Scientist: How does a nanobody grip a mostly helical surface where a tyrosine and a few aliphatic side chains lie among serines and charged groups? Any polar atom it covers gives up water and needs a new partner. The target is a DUF4404 domain-containing protein from Gammaproteobacteria.

Target sequence: MTEETLLERAQALRDELEKASNIDAEKSYLVGSLLSEIVVHATSDEEGEKEPAEKYSDSLRNQVAHFEADHPKIAGMIESLATMLSNLGI

Starting nanobody: QVQLVESGGGLVQAGGSLRLSCAASGSLSRINDMGWYRQAPGKQRELVAAILSNGRTYYADSVKGRFTLSRDNAKNTVYLQMNSLKPEDTAVYYCNVPSLRSYWGQGTQVTVSS

Folding the sequences together gives this model.
Amino acid sequence: MTEETLLERAQALRDELEKASNIDAEKSYLVGSLLSEIVVHATSDEEGEKEPAEKYSDSLRNQVAHFEADHPKIAGMIESLATMLSNLGI
Amino acid sequence: QVQLVESGGGLVQAGGSLRLSCAASGSLSRINDMGWYRQAPGKQRELVAAILSNGRTYYADSVKGRFTLSRDNAKNTVYLQMNSLKPEDTAVYYCNVPSLRSYWGQGTQVTVSS
Repeated sequence: MTEETLLERAQALRDELEKASNIDAEKSYLVGSLLSEIVVHATSDEEGEKEPAEKYSDSLRNQVAHFEADHPKIAGMIESLATMLSNLGI
Repeated sequence: QVQLVESGGGLVQAGGSLRLSCAASGSLSRINDMGWYRQAPGKQRELVAAILSNGRTYYADSVKGRFTLSRDNAKNTVYLQMNSLKPEDTAVYYCNVPSLRSYWGQGTQVTVSS
């Protein structure tokens, strides 16, 4: 259940990044790359237990400020996903 | 699965040029974002250049005007043309495809001597 919700939220955010006009290509790429790492981590069994240097929730939350002014929907989706990951301890 | 094969690294004098290639093969069925990172000893990995699935590009300020990214969709290959190389460009360069899974190449060393 939680895994499916994570995948759905990650896909929704990816879709918003793809359709956004005037989005910064660097910031869009970095968030997309982070989403891919999160999905692999969350869906892997033992291999997904590798400890990153920074929690994924923190890494996502750091991206919010990059989008708040011009893409508030994307910023809100990043924050929501970061909160979900924080509740999972990742 | 997707395999990324990097090539084109090497030793070059300052002012010289290299062309890196990243060929994606396997089950990659649509055009994806592709990018190049680099990591020098003692530094954090940094995004150097990226091309999004919609064709938009990004270049780090330190390489703008010197590096050019291009993509051959028929070959699922991305090229990084590096001109006017400087010793500061010395690093291991990694290709990345952040699709459903994050795919990385093995890295190719670029060394620029003064």

Colleague: All the structures and binding outcomes here are computer predictions, with nothing measured. Numbering runs sequentially along each chain, without an antibody scheme. At the start, the target's Tyr29 is surrounded by the binder's Asp33, Gly35, Tyr37, Leu47, Ala50, Leu52, Asn96 and Pro98. CDR2 lies by target residues Ile23 to Glu26, and CDR3 reaches Ser33 and Ser36. Each step mutates the binder and is compared with the baseline, the best design so far.

Scientist: What does Y58L do in CDR2?

Colleague: Predicted binding is weaker. Tyr58 rests against the target's Ala25 and Glu26 and hydrogen bonds to Glu26. Leucine keeps some hydrophobic bulk but has neither ring nor hydroxyl, and the variant cannot be placed reliably on the target.

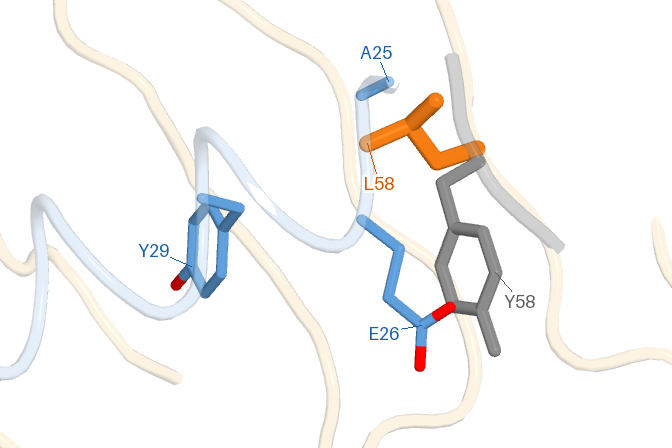
Y58L overlaid on the baseline pose near Ala25, Glu26 and Tyr29, with the old side chain gray, the new one orange and target residues blue. Only one of the repeated predictions is pictured each time, with dashes for its possible hydrogen bonds; the text goes by what most predictions agree on, which may be fewer bonds.

Scientist: And S99E, in CDR3?

Colleague: It is predicted to be neutral, so Ser99 stays. The serine's backbone hydrogen bonds to the target's Ser36. Glutamate keeps that bond and adds a backbone bond to the target's Arg14. Main-chain contacts like these probably depend little on the side chain.

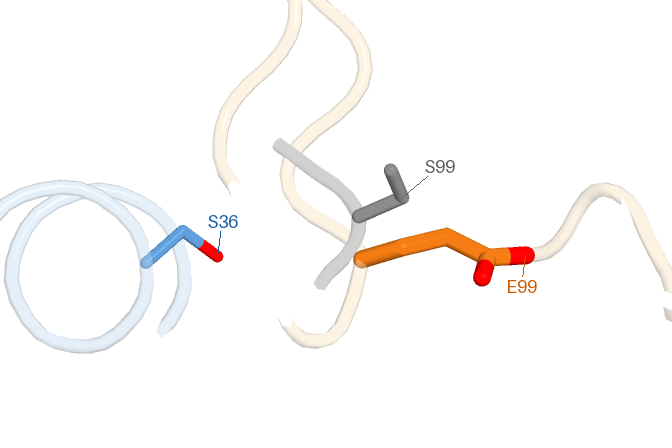
S99E beside the target's Ser36.

Scientist: What about L52F, in CDR2?

Colleague: The calculation disfavors it. Leu52 fits against the target's Ala25 and Tyr29, whereas the phenylalanine variant has no dependable pose. A larger, rigid ring may not fit the space that the branched leucine fills.

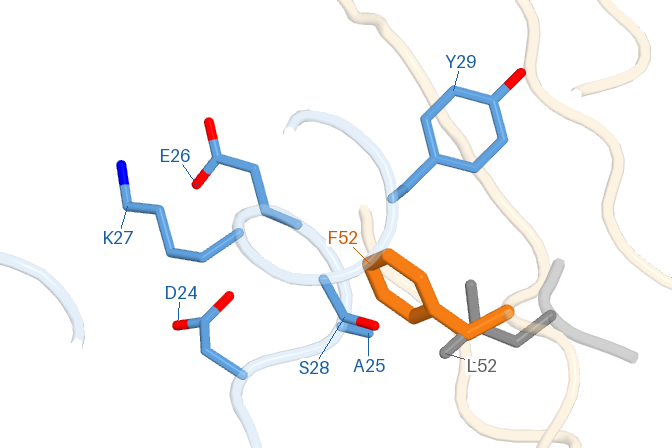
L52F overlaid on the baseline pose along target residues Asp24 to Tyr29.

Scientist: How does R56Q fare in the same loop?

Colleague: Predicted binding is stronger, and this becomes the baseline. Arg56 and Gln56 both hydrogen bond to the backbone of the target's Ile23, so the contacts alone don't explain the gain. Perhaps a shorter, neutral amide makes that bond at less cost in flexibility and lost water.

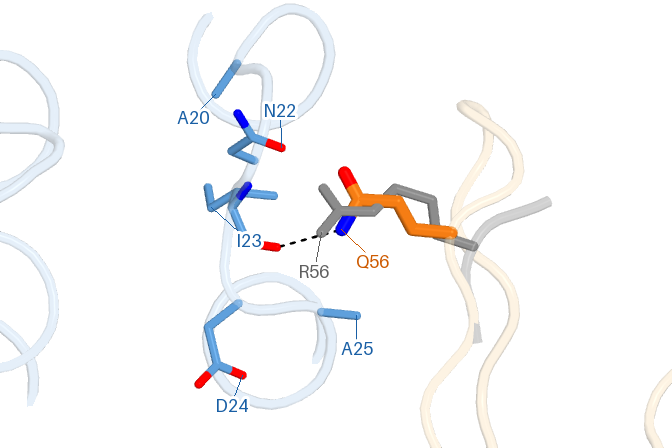
R56Q near the target's Ala20 and Asn22 to Ala25.

Scientist: With Gln56 in place, what does Y58K do?

Colleague: It is predicted to be strongly deleterious. Lysine could in principle pair with the target's Glu26, but no reliable complex emerges. A flexible charged chain seems a poor substitute for a flat ring against Ala25 and Glu26.

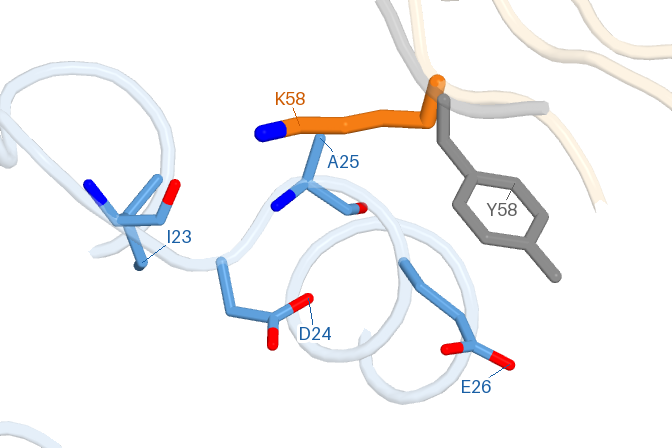
Y58K overlaid on the baseline pose beside target residues Ile23 to Glu26.

Scientist: What happens with P98L, in CDR3?

Colleague: Predicted binding is much weaker. In this baseline, Pro98 nestles against the target's Tyr29, Gly32 and Ser33, while its backbone hydrogen bonds to Arg14 and Ser36. With leucine the placement becomes uncertain. Proline's compact ring restricts the backbone and may hold the loop in shape.

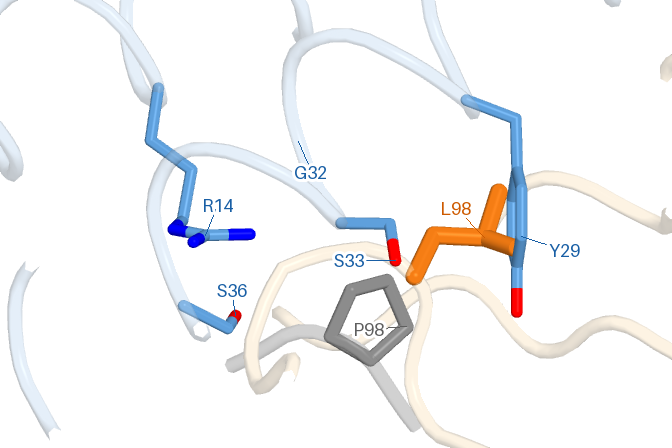
P98L overlaid on the baseline pose among the target's Arg14, Tyr29, Gly32, Ser33 and Ser36.

Scientist: And G35R, in CDR1?

Colleague: The calculation strongly disfavors it. The backbone of Gly35 hydrogen bonds to the target's Tyr29, and the arginine variant finds no convincing pose. Having no side chain, glycine probably leaves room that the tyrosine needs.

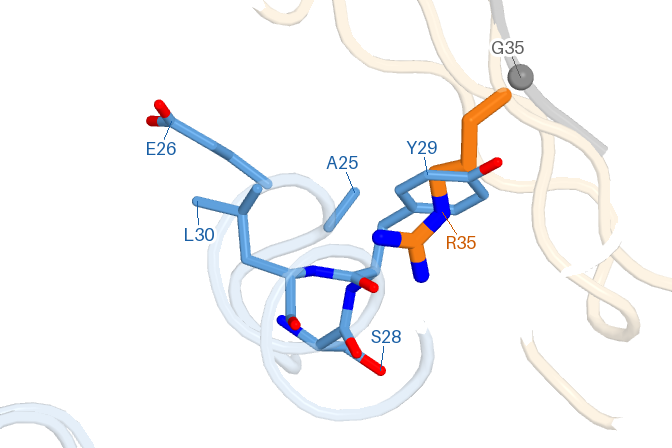
G35R overlaid on the baseline pose near the target's Ala25, Glu26, Ser28, Tyr29 and Leu30.

Scientist: What does S53L bring to CDR2?

Colleague: Predicted binding is about the same, so Ser53 stays. Serine only grazes the target's Glu18, while leucine settles against it. The binder's Gln56 also gains a hydrogen bond to the backbone of the target's Asn22, but its Ser102 loses contact with Ser36. These changes may offset one another.

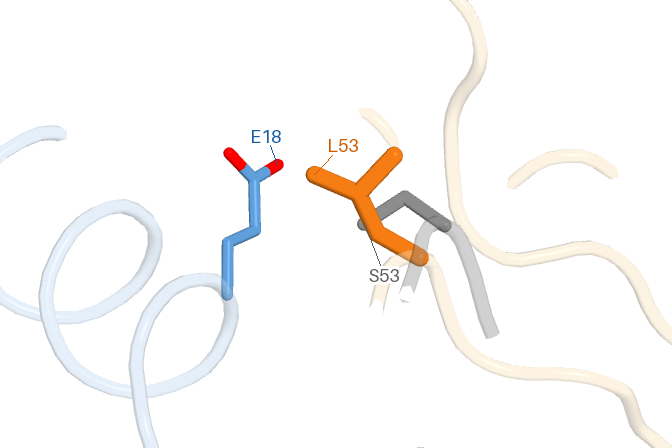
S53L beside the target's Glu18.

Scientist: How about S99T, in CDR3?

Colleague: This mutation is predicted to be neutral and is not kept. In the current baseline, the Ser99 backbone bonds to the target's Arg14 and Ser36. Threonine retains only the Ser36 bond, which suggests that the Arg14 bond adds little.

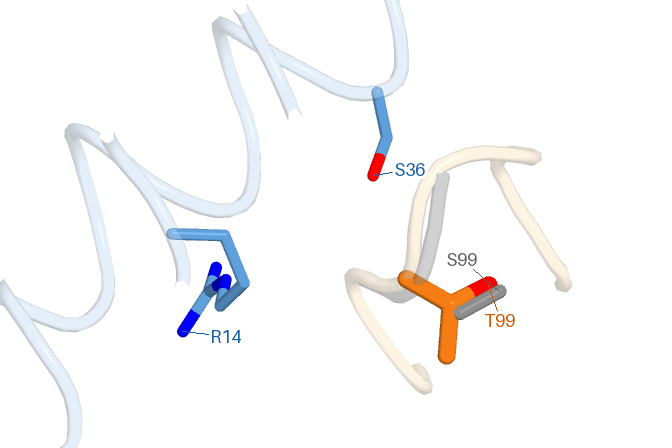
S99T with the target's Arg14 and Ser36.

Scientist: What comes of D33E, in CDR1?

Colleague: Predicted binding is weaker. Asp33 lies against the target's Tyr29, and the glutamate variant has no trustworthy pose. The charge is unchanged, so the extra methylene is the likely trouble in the close quarters around that ring.

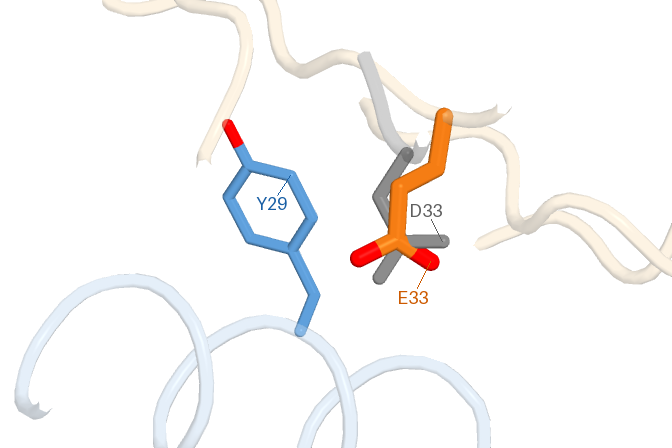
D33E next to the target's Tyr29.

Scientist: And Y58N, in CDR2?

Colleague: It is strongly disfavored by the calculation, which leaves the binder's position uncertain. Asparagine can donate a hydrogen bond, but it is probably too short to reproduce tyrosine's bond to the target's Glu26 while also covering Ala25.

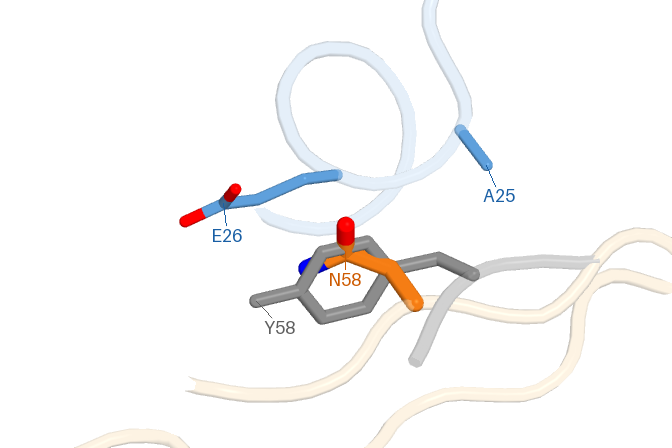
Y58N with the target's Ala25 and Glu26.

Scientist: What does Y58L do now that the baseline carries Gln56?

Colleague: Predicted binding is much weaker, again without a reliable pose. Hydrophobic, positive and small polar replacements all fall short here. I infer that the target's Ala25 and Glu26 are best served by ring and hydroxyl together, though no variant separates the two.

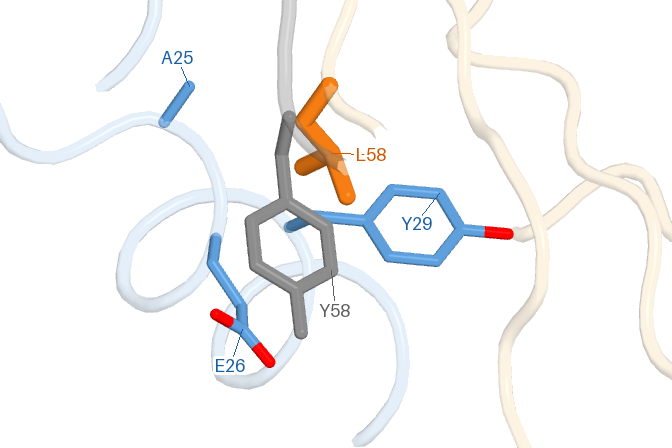
Y58L near the target's Ala25, Glu26 and Tyr29.

Scientist: How does S102N fare in CDR3?

Colleague: It is predicted to be beneficial and joins Gln56 in the baseline. Asparagine rests against the target's Ser36, as serine does, and the binder's Gln56 gains a hydrogen bond to the backbone of the target's Asn22. That bond also appears with the neutral S53L, so it is an incomplete explanation. The larger amide may fit this polar patch better.

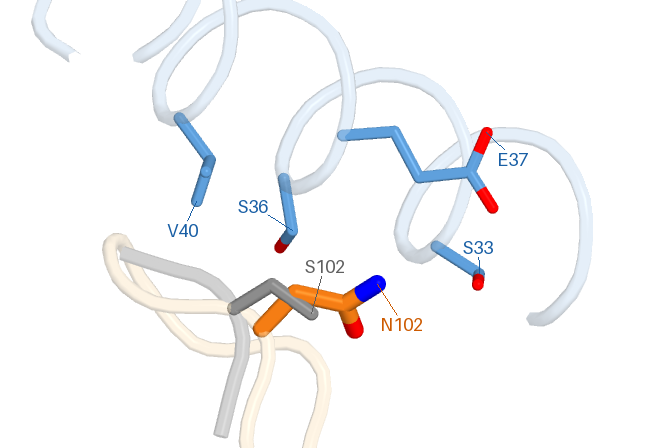
S102N near the target's Ser33, Ser36, Glu37 and Val40.

Scientist: What about L100D, in the same loop?

Colleague: Predicted binding is much stronger, and Asp100 is carried forward. Leu100 only brushes the target's Gln11, Arg14, Ser36 and Val39, and aspartate is just as lightly engaged, with Ser36, Val39 and Val40. The clearer change is in its neighbors. The binder's Asn102 trades contact with Ser36 for packing against the target's Ser33, hydrogen bonding to both its side chain and backbone, while Pro98 gives up its backbone bond to Ser36. Aspartate may help the loop settle differently while removing a poorly buried leucine. No salt bridge to Arg14 appears.

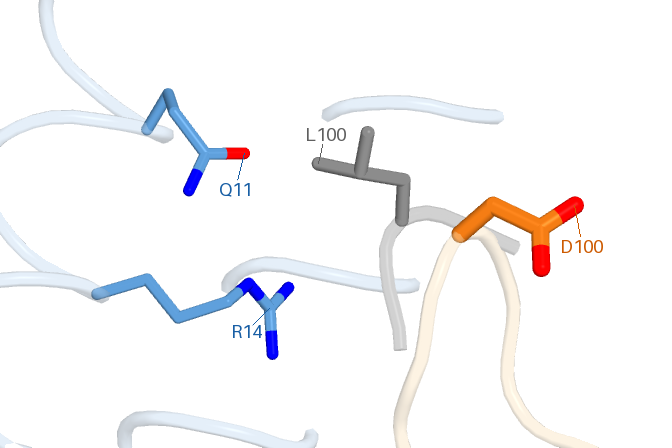
L100D with the target's Gln11 and Arg14.

Scientist: And R30A, in CDR1?

Colleague: The calculation is indifferent, so Arg30 stays. It forms a salt bridge with the target's Glu18 but also sits near the positive Arg14, while alanine makes no lasting contact. Losing attraction and repulsion together may come out even.

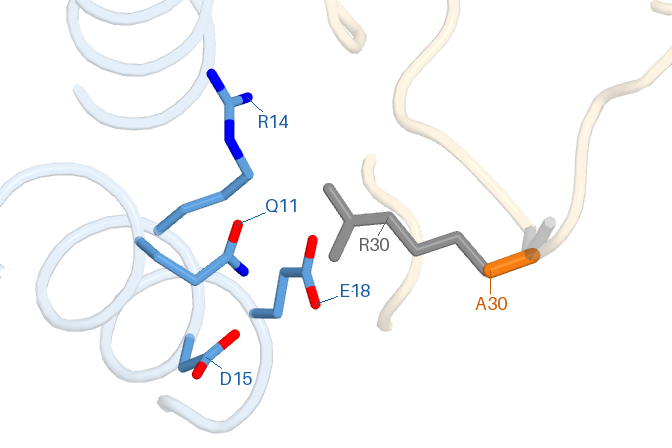
R30A near the target's Gln11, Arg14, Asp15 and Glu18.

Scientist: What does P98M do in CDR3?

Colleague: It is predicted to be strongly deleterious. Methionine keeps proline's contacts with the target's Tyr29 and Ser33 and adds Gly32, but the binder's Ser99 loses its backbone bond to Ser36. Together with P98L, this suggests that proline's control of loop shape matters more than added hydrophobic surface.

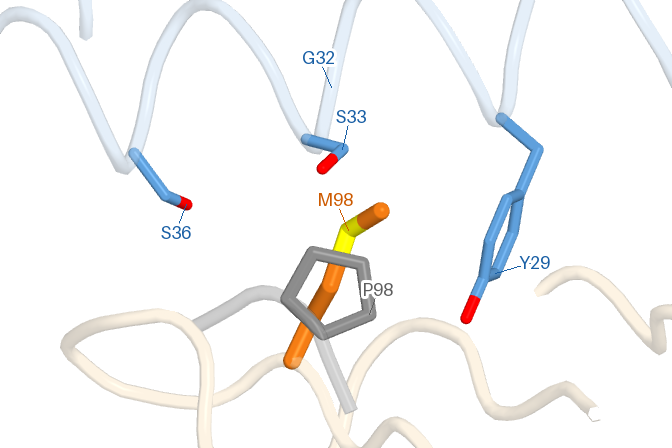
P98M against the target's Tyr29, Gly32, Ser33 and Ser36.

Scientist: And D100H, in that loop?

Colleague: Predicted binding is much weaker. The binder adopts a different pose, in which His100 exchanges aspartate's light contacts for hydrogen bonds to the target's Glu37, Ser59 and Glu54 backbone, and packs against the target's Pro52 and Tyr56. Those contacts belong to another arrangement, so they are not additions to the baseline interface. One well-connected residue need not make a better complex.

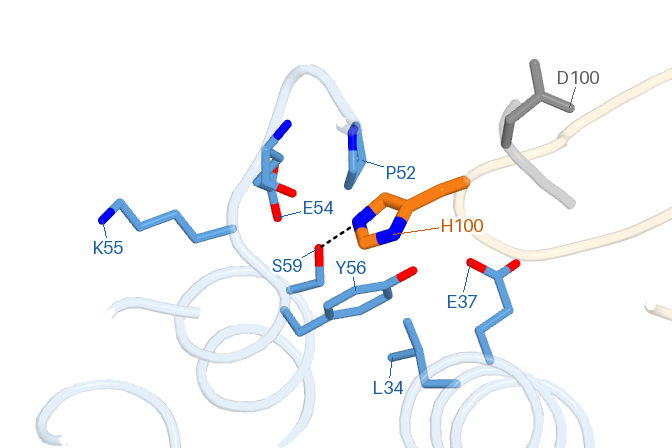
D100H with the old binder overlaid on the new pose, near the target's Glu37, Pro52, Glu54, Tyr56 and Ser59.

Scientist: What happens with G35H, in CDR1?

Colleague: The calculation strongly disfavors it and yields no dependable pose. Like arginine, histidine puts bulk where the Gly35 backbone bonds to the target's Tyr29. Crowding would explain both results, although small replacements are untested.

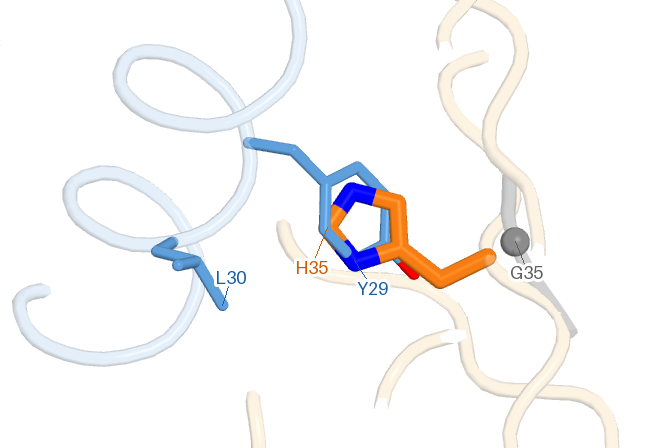
G35H overlaid on the baseline pose beside the target's Tyr29 and Leu30.

Scientist: Which design comes out best overall?

Colleague: The one carrying R56Q, L100D and S102N. Its predicted binding is much stronger than the starting nanobody's, and its interface is modelled with confidence.

Final nanobody: QVQLVESGGGLVQAGGSLRLSCAASGSLSRINDMGWYRQAPGKQRELVAAILSNGQTYYADSVKGRFTLSRDNAKNTVYLQMNSLKPEDTAVYYCNVPSDRNYWGQGTQVTVSS

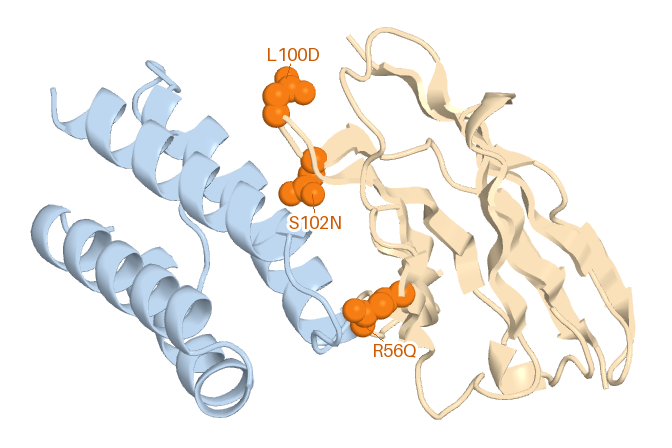
The final complex, with the target pale blue, the binder pale orange and the side chains that differ from the start as orange spheres.

Scientist: So what does this target want from a binder?

Colleague: The predictions favor a close-fitting pocket for its Tyr29, with glycine at binder position 35, the short Asp33, the aliphatic Leu52 and the rigid Pro98. The binder's Tyr37, Leu47, Ala50 and Asn96 complete that pocket, though no step varies them.

Beside it, they favor Tyr58 against the target's Ala25 and Glu26, and a neutral amide at binder position 56 for the backbone of Asn22 and Ile23. In CDR3 they favor aspartate at 100, with Asn102 bonding to the target's Ser33. Binder positions 30, 53 and 99 tolerate the changes tried, without gain.

The changes to avoid, by these predictions, are enlarging side chains around the target's Tyr29, replacing the binder's Tyr58 or Pro98, and putting histidine at 100. Extra contacts are a poor guide unless the pose and the loop's fit are preserved.